Designing a minibinder for a DUF4286 domain protein

The target is a DUF4286 domain-containing protein, or possibly one domain of it: MYIYNVTINVEEEVHDKWLSWMKETHIPDMLATGKFTGAKMCKVIIEEEMGGVTYSVQYSTPNKETLDVYYKDDADKLRQEANKLFAGKFVAFRTELEVIGEAVLTPAKK

The starting binder is a helical miniprotein of 69 residues: MKEIYKKIKKKLRENGGDFENPTEFLKAIMSAFKKLEGGLSDEELREKAREASRAFFFLFNFFPEDFFR

Predicted structure:
């Protein structure tokens, strides 16, 4: 399993609009491509000395091949949607992560 | 200083603000420092860009391993 992680610092002047758009439109559009099995959006807990608010959005995908198809078929369109609405109001970069292990607590009830 | 980082962030946003990977992000920060401060060596630019990257995104672990060798 791979994670397509996007780290975004968004300017405070558009923060609420951007956050609502992320949750209501962009993340659903990313999932609608059929290349991701889920998304987790996290606020990065740091002191914002240079302004803005920082988020990490982690899209799960089954394998590198599926992620490569996303890059080929969908990525430009999805990135243009963000730039069309918020150009000049955010900084973002991307990281690919491979899941090499996971551990969870076993439920203790019933 | 925090003000220099705000100026760097503004330069990044003006150049599109959307970077494919940590290496392209670092290069963009280096270019911004070069425009704002002038007269920096390549080594000084790299060090300042690395520090700014940590301040922006806590991205220290995303730089290529060759920075440690």

The site spans a set of target strands carrying Thr7, Asn9 and the run from Phe90 to Thr95. Around them are loops bearing Glu11, Val44, Ile46, Met50 and Gly88, and a helical stretch with Arg79 and Asn83.

All structures and binding effects here are predictions, so experiments might show something different. Each variant changes the best binder so far, called the parent. The first parent is the starting design, which cannot be placed on the target with confidence.

Q: How does changing Phe19 to Ile affect affinity for the target?

A: It is predicted to lower it. This loop position trades an aromatic ring for a branched side chain, but neither version docks reliably, so there are no contacts to explain the loss. The parent stays.

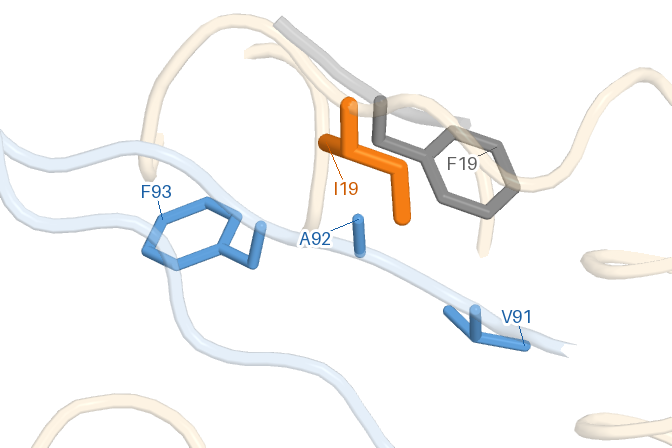
Phe19 to Ile, with the old side chain in gray, the new one in orange, and target Val91, Ala92 and Phe93 in blue. These views use one predicted model apiece and draw its polar contacts as dashes; a bond that most other predictions lack is treated as absent in the text.

Q: Is the combination of Lys2 to Tyr, Lys6 to Asn, Phe25 to His and Ala55 to Asn likely to hurt the interaction?

A: Yes, it is expected to hurt. The first helix loses two positive charges, while the second and third each gain a polar side chain. The binding mode is still undefined, leaving the cause unclear, and all four changes are dropped.

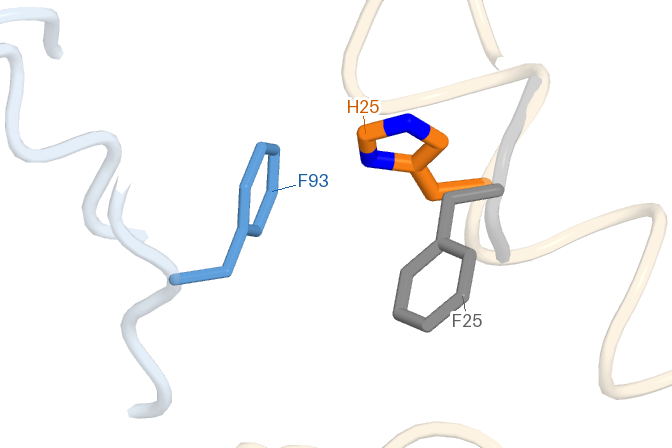
Phe25 to His beside target Phe93, with the parent overlaid on the variant.

Q: How would you describe the impact of Leu59 to Asn and Phe68 to Pro on binding?

A: Positive, by prediction, and this variant becomes the parent. The binder now takes a definite position on the target, although neither new loop residue makes a lasting contact. Removing two hydrophobic side chains may discourage competing arrangements of the tail, but that is a guess.

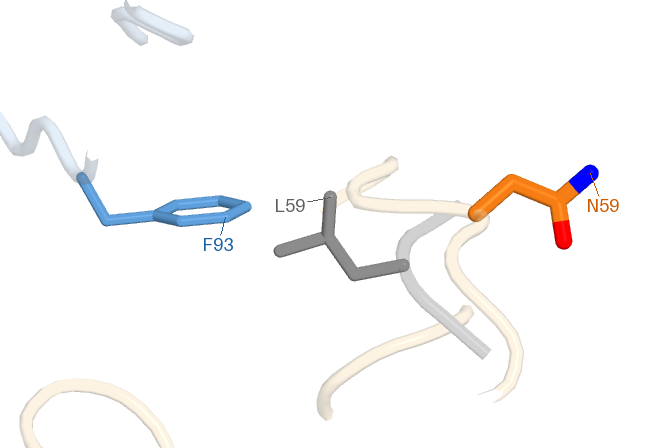
Leu59 to Asn, shown with target Phe93.

Q: Say we change Lys2 to Pro, Asn21 to Gln, Phe58 to Met and Phe60 to Lys. Gain, loss, or no real change in binding?

A: A predicted loss, so the parent stays. In the parent, Phe58 rests against target Phe93, Lys2 grazes target Glu49, Asn21 grazes target Phe93 and Arg94, and Phe60 has no stable partner. The variant no longer docks convincingly. Losing two loop aromatics could be responsible, as could putting proline in the first helix.

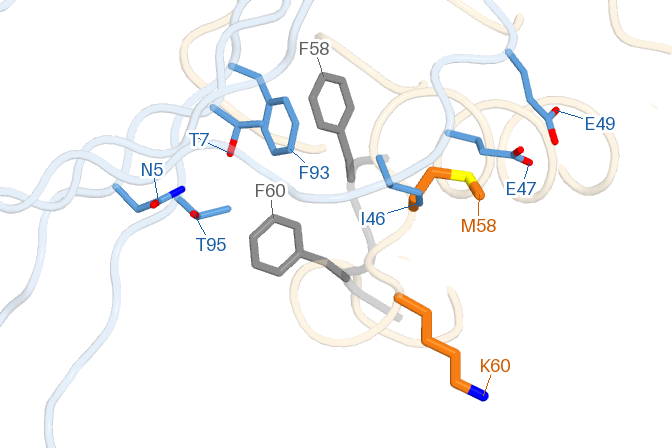
Phe58 to Met and Phe60 to Lys overlaid on the parent's pose, with target residues including Thr7, Ile46, Phe93 and Thr95.

Q: What does Arg13 to Gln do to affinity?

A: Predicted affinity stays about the same. From the first helix, Arg13 forms a salt bridge with target Glu11, hydrogen bonds to the Gly88 backbone and lies along Lys89 to Val91. Glutamine hydrogen bonds to Glu11 and touches Gly88 and Val91, while binder Lys9 also reaches Val91. The charge at position 13 therefore seems dispensable, but the parent is kept.

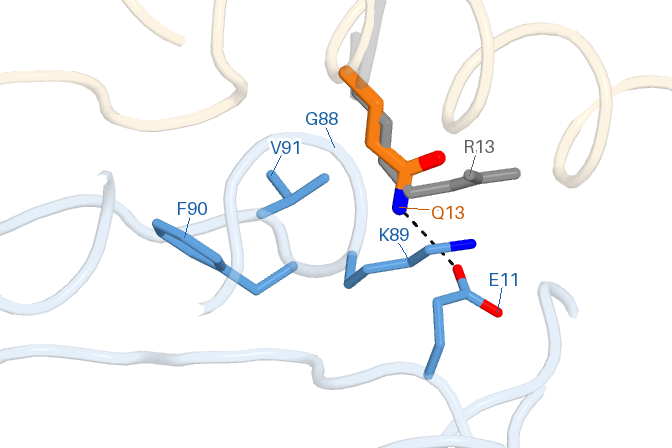
Arg13 to Gln among target Glu11 and Gly88 through Val91.

Q: Is Lys6 to Arg likely to hurt the interaction?

A: No, the modelled interaction is essentially unchanged. Both long, positive side chains reach from the first helix to lie against target Met50, which probably makes them interchangeable here. The change is not adopted.

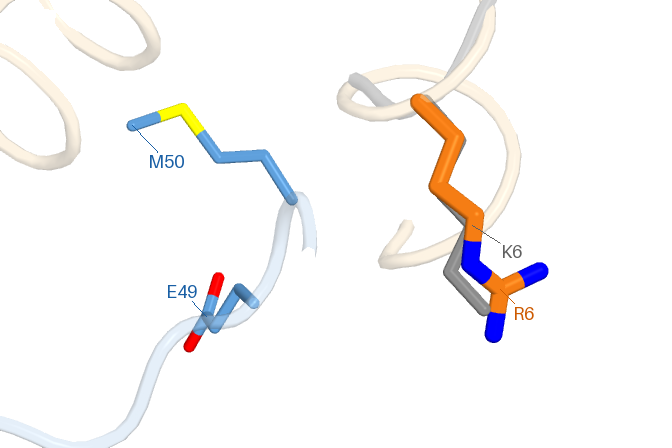
Lys6 to Arg beside target Glu49 and Met50.

Q: What is the impact of Glu20 to Gly and Phe58 to Pro on binding?

A: Positive in the prediction, and both loop changes carry forward. Position 20 gives up a salt bridge with target Arg79, but the backbone of binder Asp18 gains a hydrogen bond to that arginine. Position 58 moves from target Phe93 to Ile46, and binder Phe57 picks up target Asn9 and Val91. Flexible glycine and rigid proline may each help their neighbors settle, though their effects cannot be separated.

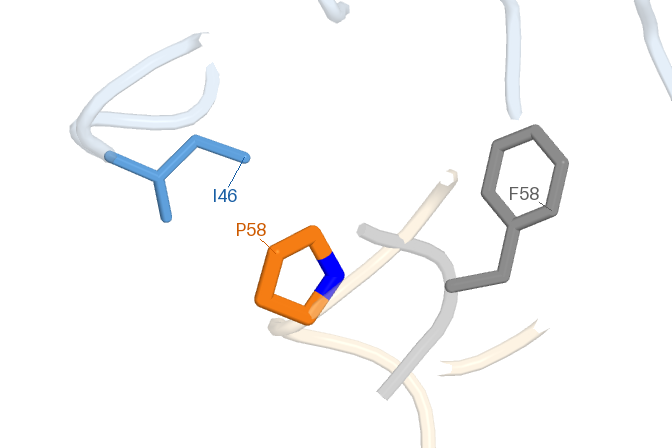
Phe58 to Pro beside target Ile46, with the parent overlaid on the variant's pose.

Q: Suppose we change Arg13 to Leu. Gain, loss, or no real change?

A: A computed gain, giving a new parent. Leucine cannot make arginine's salt bridge or side-chain hydrogen bond, but it nestles against target Glu11 and the whole stretch from Gly88 to Val91. Binder Gly16 also gains a backbone hydrogen bond with target Gly88. Given the neutral result with glutamine, this patch seems to reward hydrophobic fit more than polar pairing.

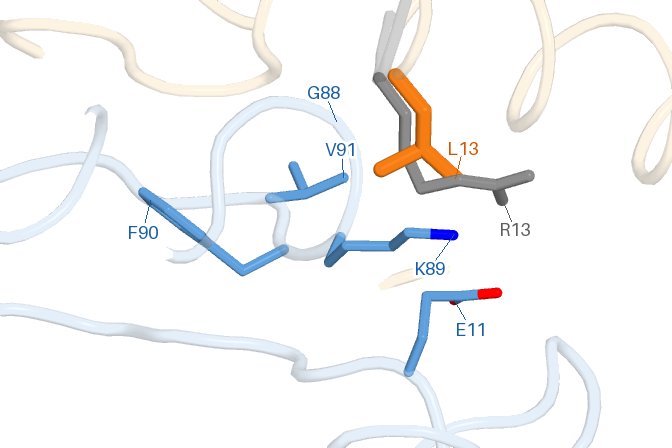
Arg13 to Leu with target Glu11, Gly88, Lys89, Phe90 and Val91.

Q: How does Asp18 to Leu change affinity?

A: It lowers predicted affinity sharply, and the parent stays. This loop aspartate forms salt bridges with target Arg79 and Arg94 and a hydrogen bond with Asn83. Leucine offers only packing, against Arg79, Ala92 and Phe93. Nearby backbone bonds are rearranged or lost, and binder Phe57 leaves target Val91. A greasy side chain is apparently a poor partner for two positive charges.

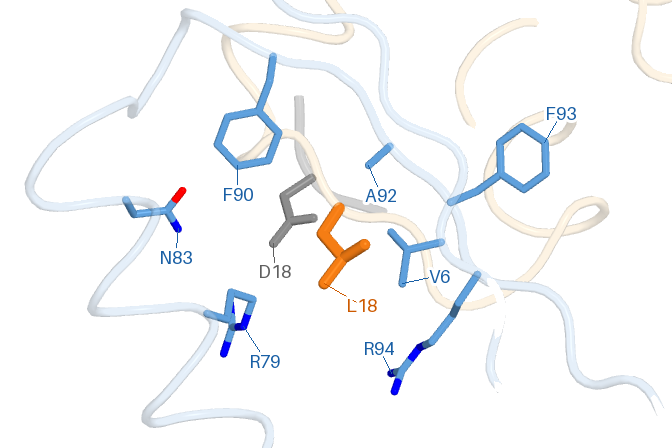
Asp18 to Leu among target residues including Arg79, Asn83, Phe93 and Arg94.

Q: Would Phe25 to Tyr together with Phe56 to Lys hurt the interaction?

A: Yes, the predicted damage is severe, and neither change is kept. Phe25 in the second helix sits against target Val91 and Phe93, and Phe56 in the third against target Met50. With the changes, the binder has no reliable placement. Adding a hydroxyl and a charge at nonpolar contacts is a plausible cause, though either could dominate.

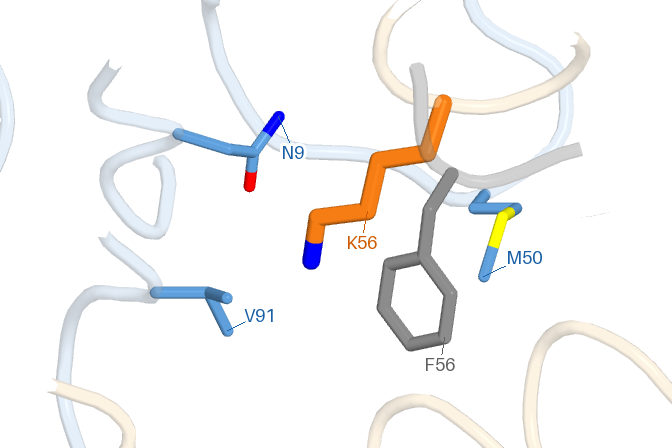
Phe56 to Lys with target Asn9, Met50 and Val91.

Q: How would you describe the effect of Phe62 to His and Pro64 to Phe?

A: Strongly negative for predicted binding, so the parent stays. In the tail loop, histidine loses the contact that Phe62 makes with target Phe93, and the new Phe64 takes it up. Binder Phe60 and Phe63 find new partners, but binder Phe19 loses target Phe93, Ala55 loses target Met50 and Phe60 loses target Thr95. Moving the ring along the chain seems to disturb the surrounding packing.

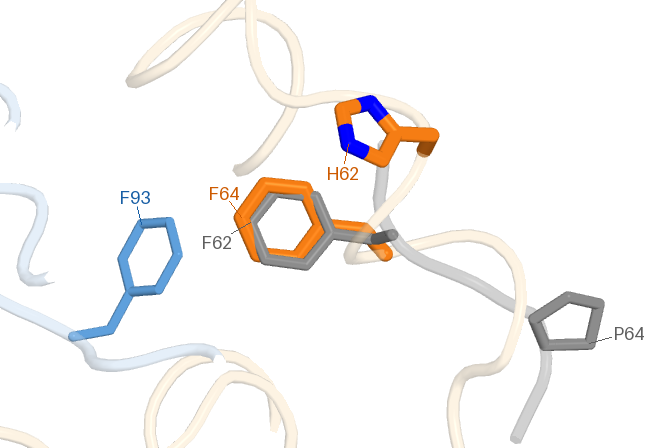
Phe62 to His and Pro64 to Phe around target Phe93, with the parent overlaid on the variant's pose.

Q: Say we introduce Lys2 to Arg, Lys6 to Arg, Lys11 to Leu and Phe25 to Leu. Gain, loss, or no real change?

A: A predicted gain, and all four enter the parent. The three positions in the first helix make no consistent target contact before or after. Leu25 keeps target Phe93 but gives up Val91, and the binder's Gly16 and Ala55 lose their links to target Gly88 and Met50. The contacts do not explain the improvement, which might arise within the binder's own helices.

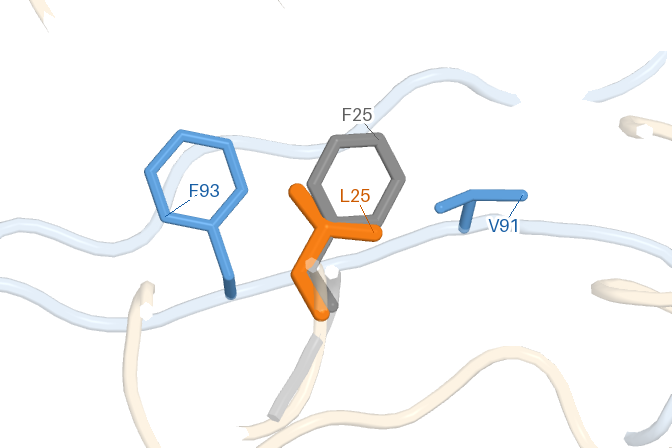
Phe25 to Leu beside target Val91 and Phe93.

Q: How do Met1 to Ser and Phe56 to Ile change affinity?

A: They are expected to raise it, and both are kept. Position 1 has no stable target contact either way. Ile56 only brushes target Met50, where phenylalanine makes fuller contact, but binder Arg2 and Arg6 now lie against that methionine. Perhaps the smaller side chain makes room for the first helix, outweighing a lost contact between binder Phe57 and target Thr54.

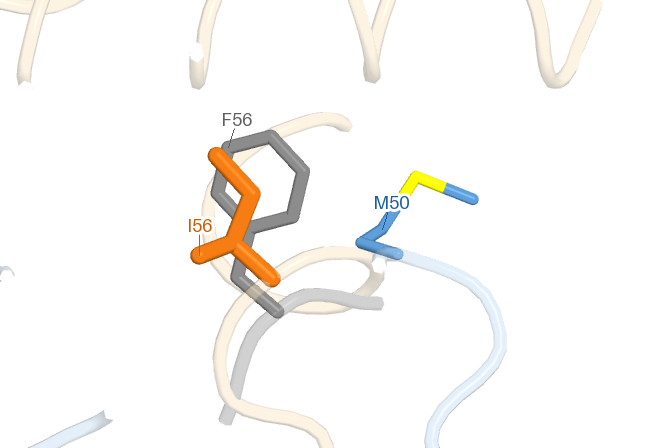
Phe56 to Ile beside target Met50.

Q: Are Asn21 to Ser and Phe60 to Met likely to hurt the interaction?

A: Yes, modelled binding is far worse, and the parent stays. Loop position 21 only skims target Phe93 and Arg94 with either side chain. Met60 keeps target Phe93 but trades Thr95 for Thr7, while binder Asn59 slides from target Val44 to Ile46 and binder Lys9 stops leaning on target Met50. A flat ring may hold the tail in place better than flexible methionine.

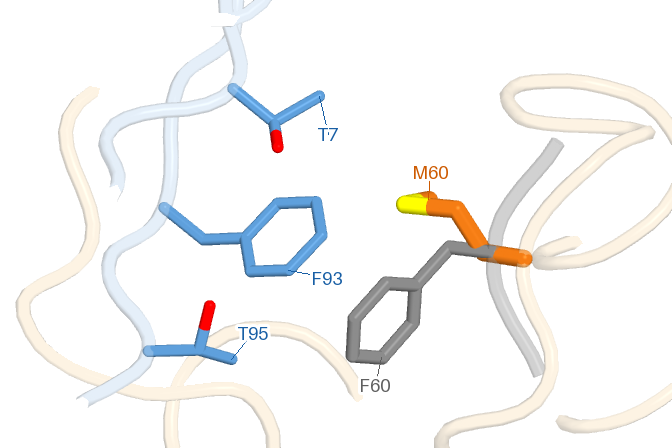
Phe60 to Met with target Thr7, Phe93 and Thr95.

Q: What impact do Tyr5 to Phe and Thr23 to Glu have on binding?

A: A negative one, by prediction, so both are dropped. Either ring at position 5 in the first helix meets target Met50, and position 23 in the second has no persistent target contact in either form. Nothing in these contacts accounts for the loss.

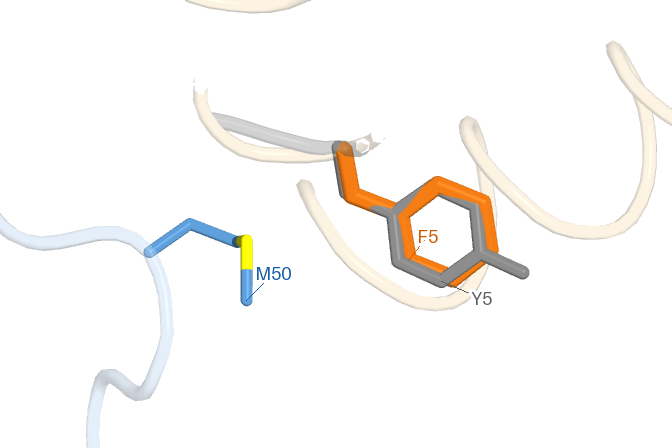
Tyr5 to Phe beside target Met50.

Q: Say we combine Gly16 to Glu, Asp18 to Gln, Asn21 to Asp and Asn59 to Val. Gain, loss, or no real change?

A: A large predicted loss, and none of these loop changes is kept. Gln18 hydrogen bonds to target Asn83 and Arg94 but forms neither of aspartate's salt bridges, and the new acids at 16 and 21 hardly reach the target. Val59 sits more loosely on target Val44, and binder Arg6, Leu12 and Phe57 each lose a contact. Blame cannot be assigned, but the result echoes Asp18 to Leu, suggesting that the negative charge belongs at 18.

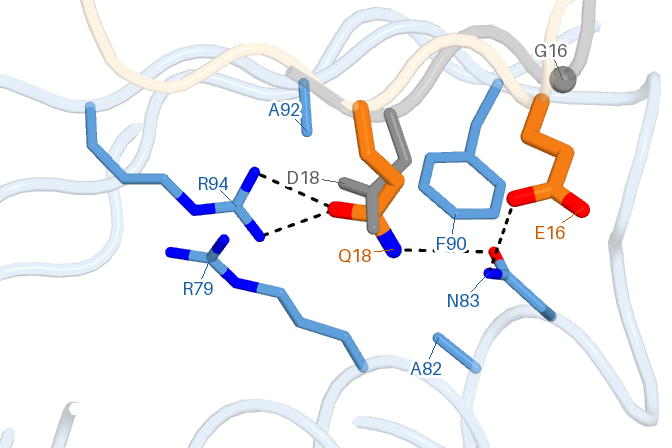
Asp18 to Gln and Gly16 to Glu, with target residues including Arg79, Asn83, Phe90 and Arg94.

Q: How do Phe33 to Val and Phe60 to Met affect affinity?

A: They lower computed affinity, and the parent stays. Met60 again holds target Phe93 without Thr95, and binder Lys9 loses its hydrogen bond to the backbone of target Met50. Position 33 in the second helix has no regular target partner, though shrinking it could affect the fold. Two losses involving Met60 cast suspicion on it, but neither isolates it.

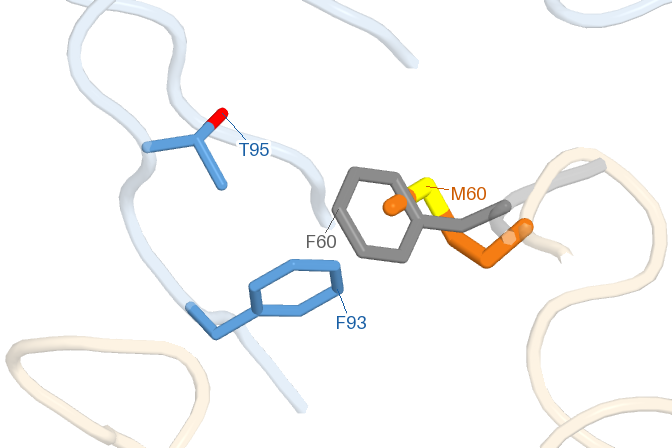
Phe60 to Met beside target Phe93 and Thr95.

Q: Would Pro58 to Ile and Phe62 to Tyr hurt the interaction?

A: Yes, they are predicted to hurt it badly, and both are discarded. Ile58 still meets target Ile46, but Tyr62 leaves target Phe93 and only grazes Thr95. Binder Pro22 also loses Phe93, and binder Phe57 loses target Asn9. Like histidine, tyrosine may be too polar for this spot, or the loop may need proline's stiffness.

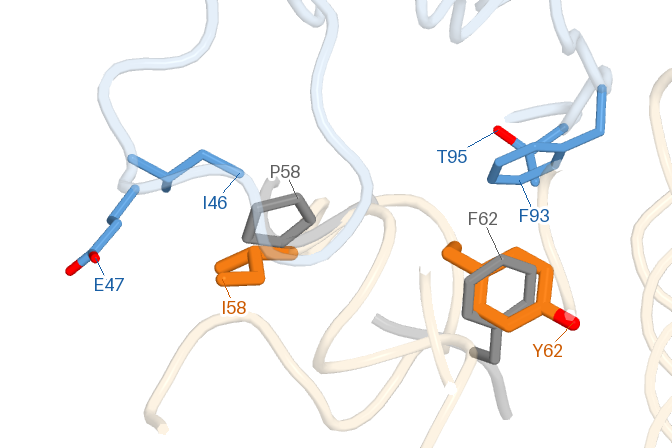
Phe62 to Tyr and Pro58 to Ile with target Ile46, Glu47, Phe93 and Thr95, the parent overlaid on the variant's pose.

The best design overall is the parent that emerges after Met1 to Ser and Phe56 to Ile. It also carries Arg2, Arg6, Leu11, Leu13, Gly20, Leu25, Pro58, Asn59 and Pro68. Its interface is modelled with confidence, and its predicted binding is far better than that of the start.

Its sequence is: SREIYRKIKKLLLENGGDFGNPTELLKAIMSAFKKLEGGLSDEELREKAREASRAIFPNFNFFPEDFPR

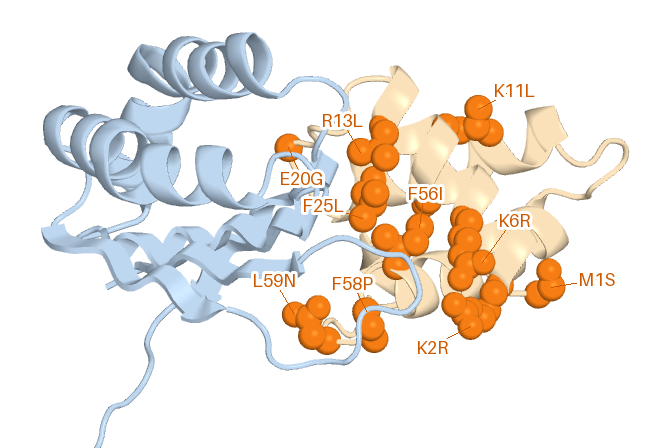
The final complex, with the target in pale blue, the binder in pale orange, and side chains that differ from the start as orange spheres.

The predictions favor a binder that covers the target's Val91 and Phe93 with nonpolar side chains. Binder Phe19 and Phe57 touch both, Leu12 and Leu13 cover Val91, and Pro22, Leu25, Phe60 and Phe62 gather around Phe93. At position 13, leucine does better than arginine, while glutamine only matches it.

Beside that patch, they favor aspartate at binder position 18, pairing with target Arg79 and Arg94, while the backbones of binder Gly17 and Phe19 hydrogen bond to target Ala92. The binder's Arg2, Tyr5, Arg6 and Lys9 surround target Met50, with Lys9 also bonding to target Asn9 and Glu11. Binder Gly20, Ile56, Pro58 and Asn59 look useful too, though each arrives alongside another change.

The clearest thing to avoid is replacing Asp18 with an uncharged residue. On evidence from combined changes, the predictions also disfavor more polar side chains at binder positions 25, 56 and 62, and giving up the aromatic ring at 60.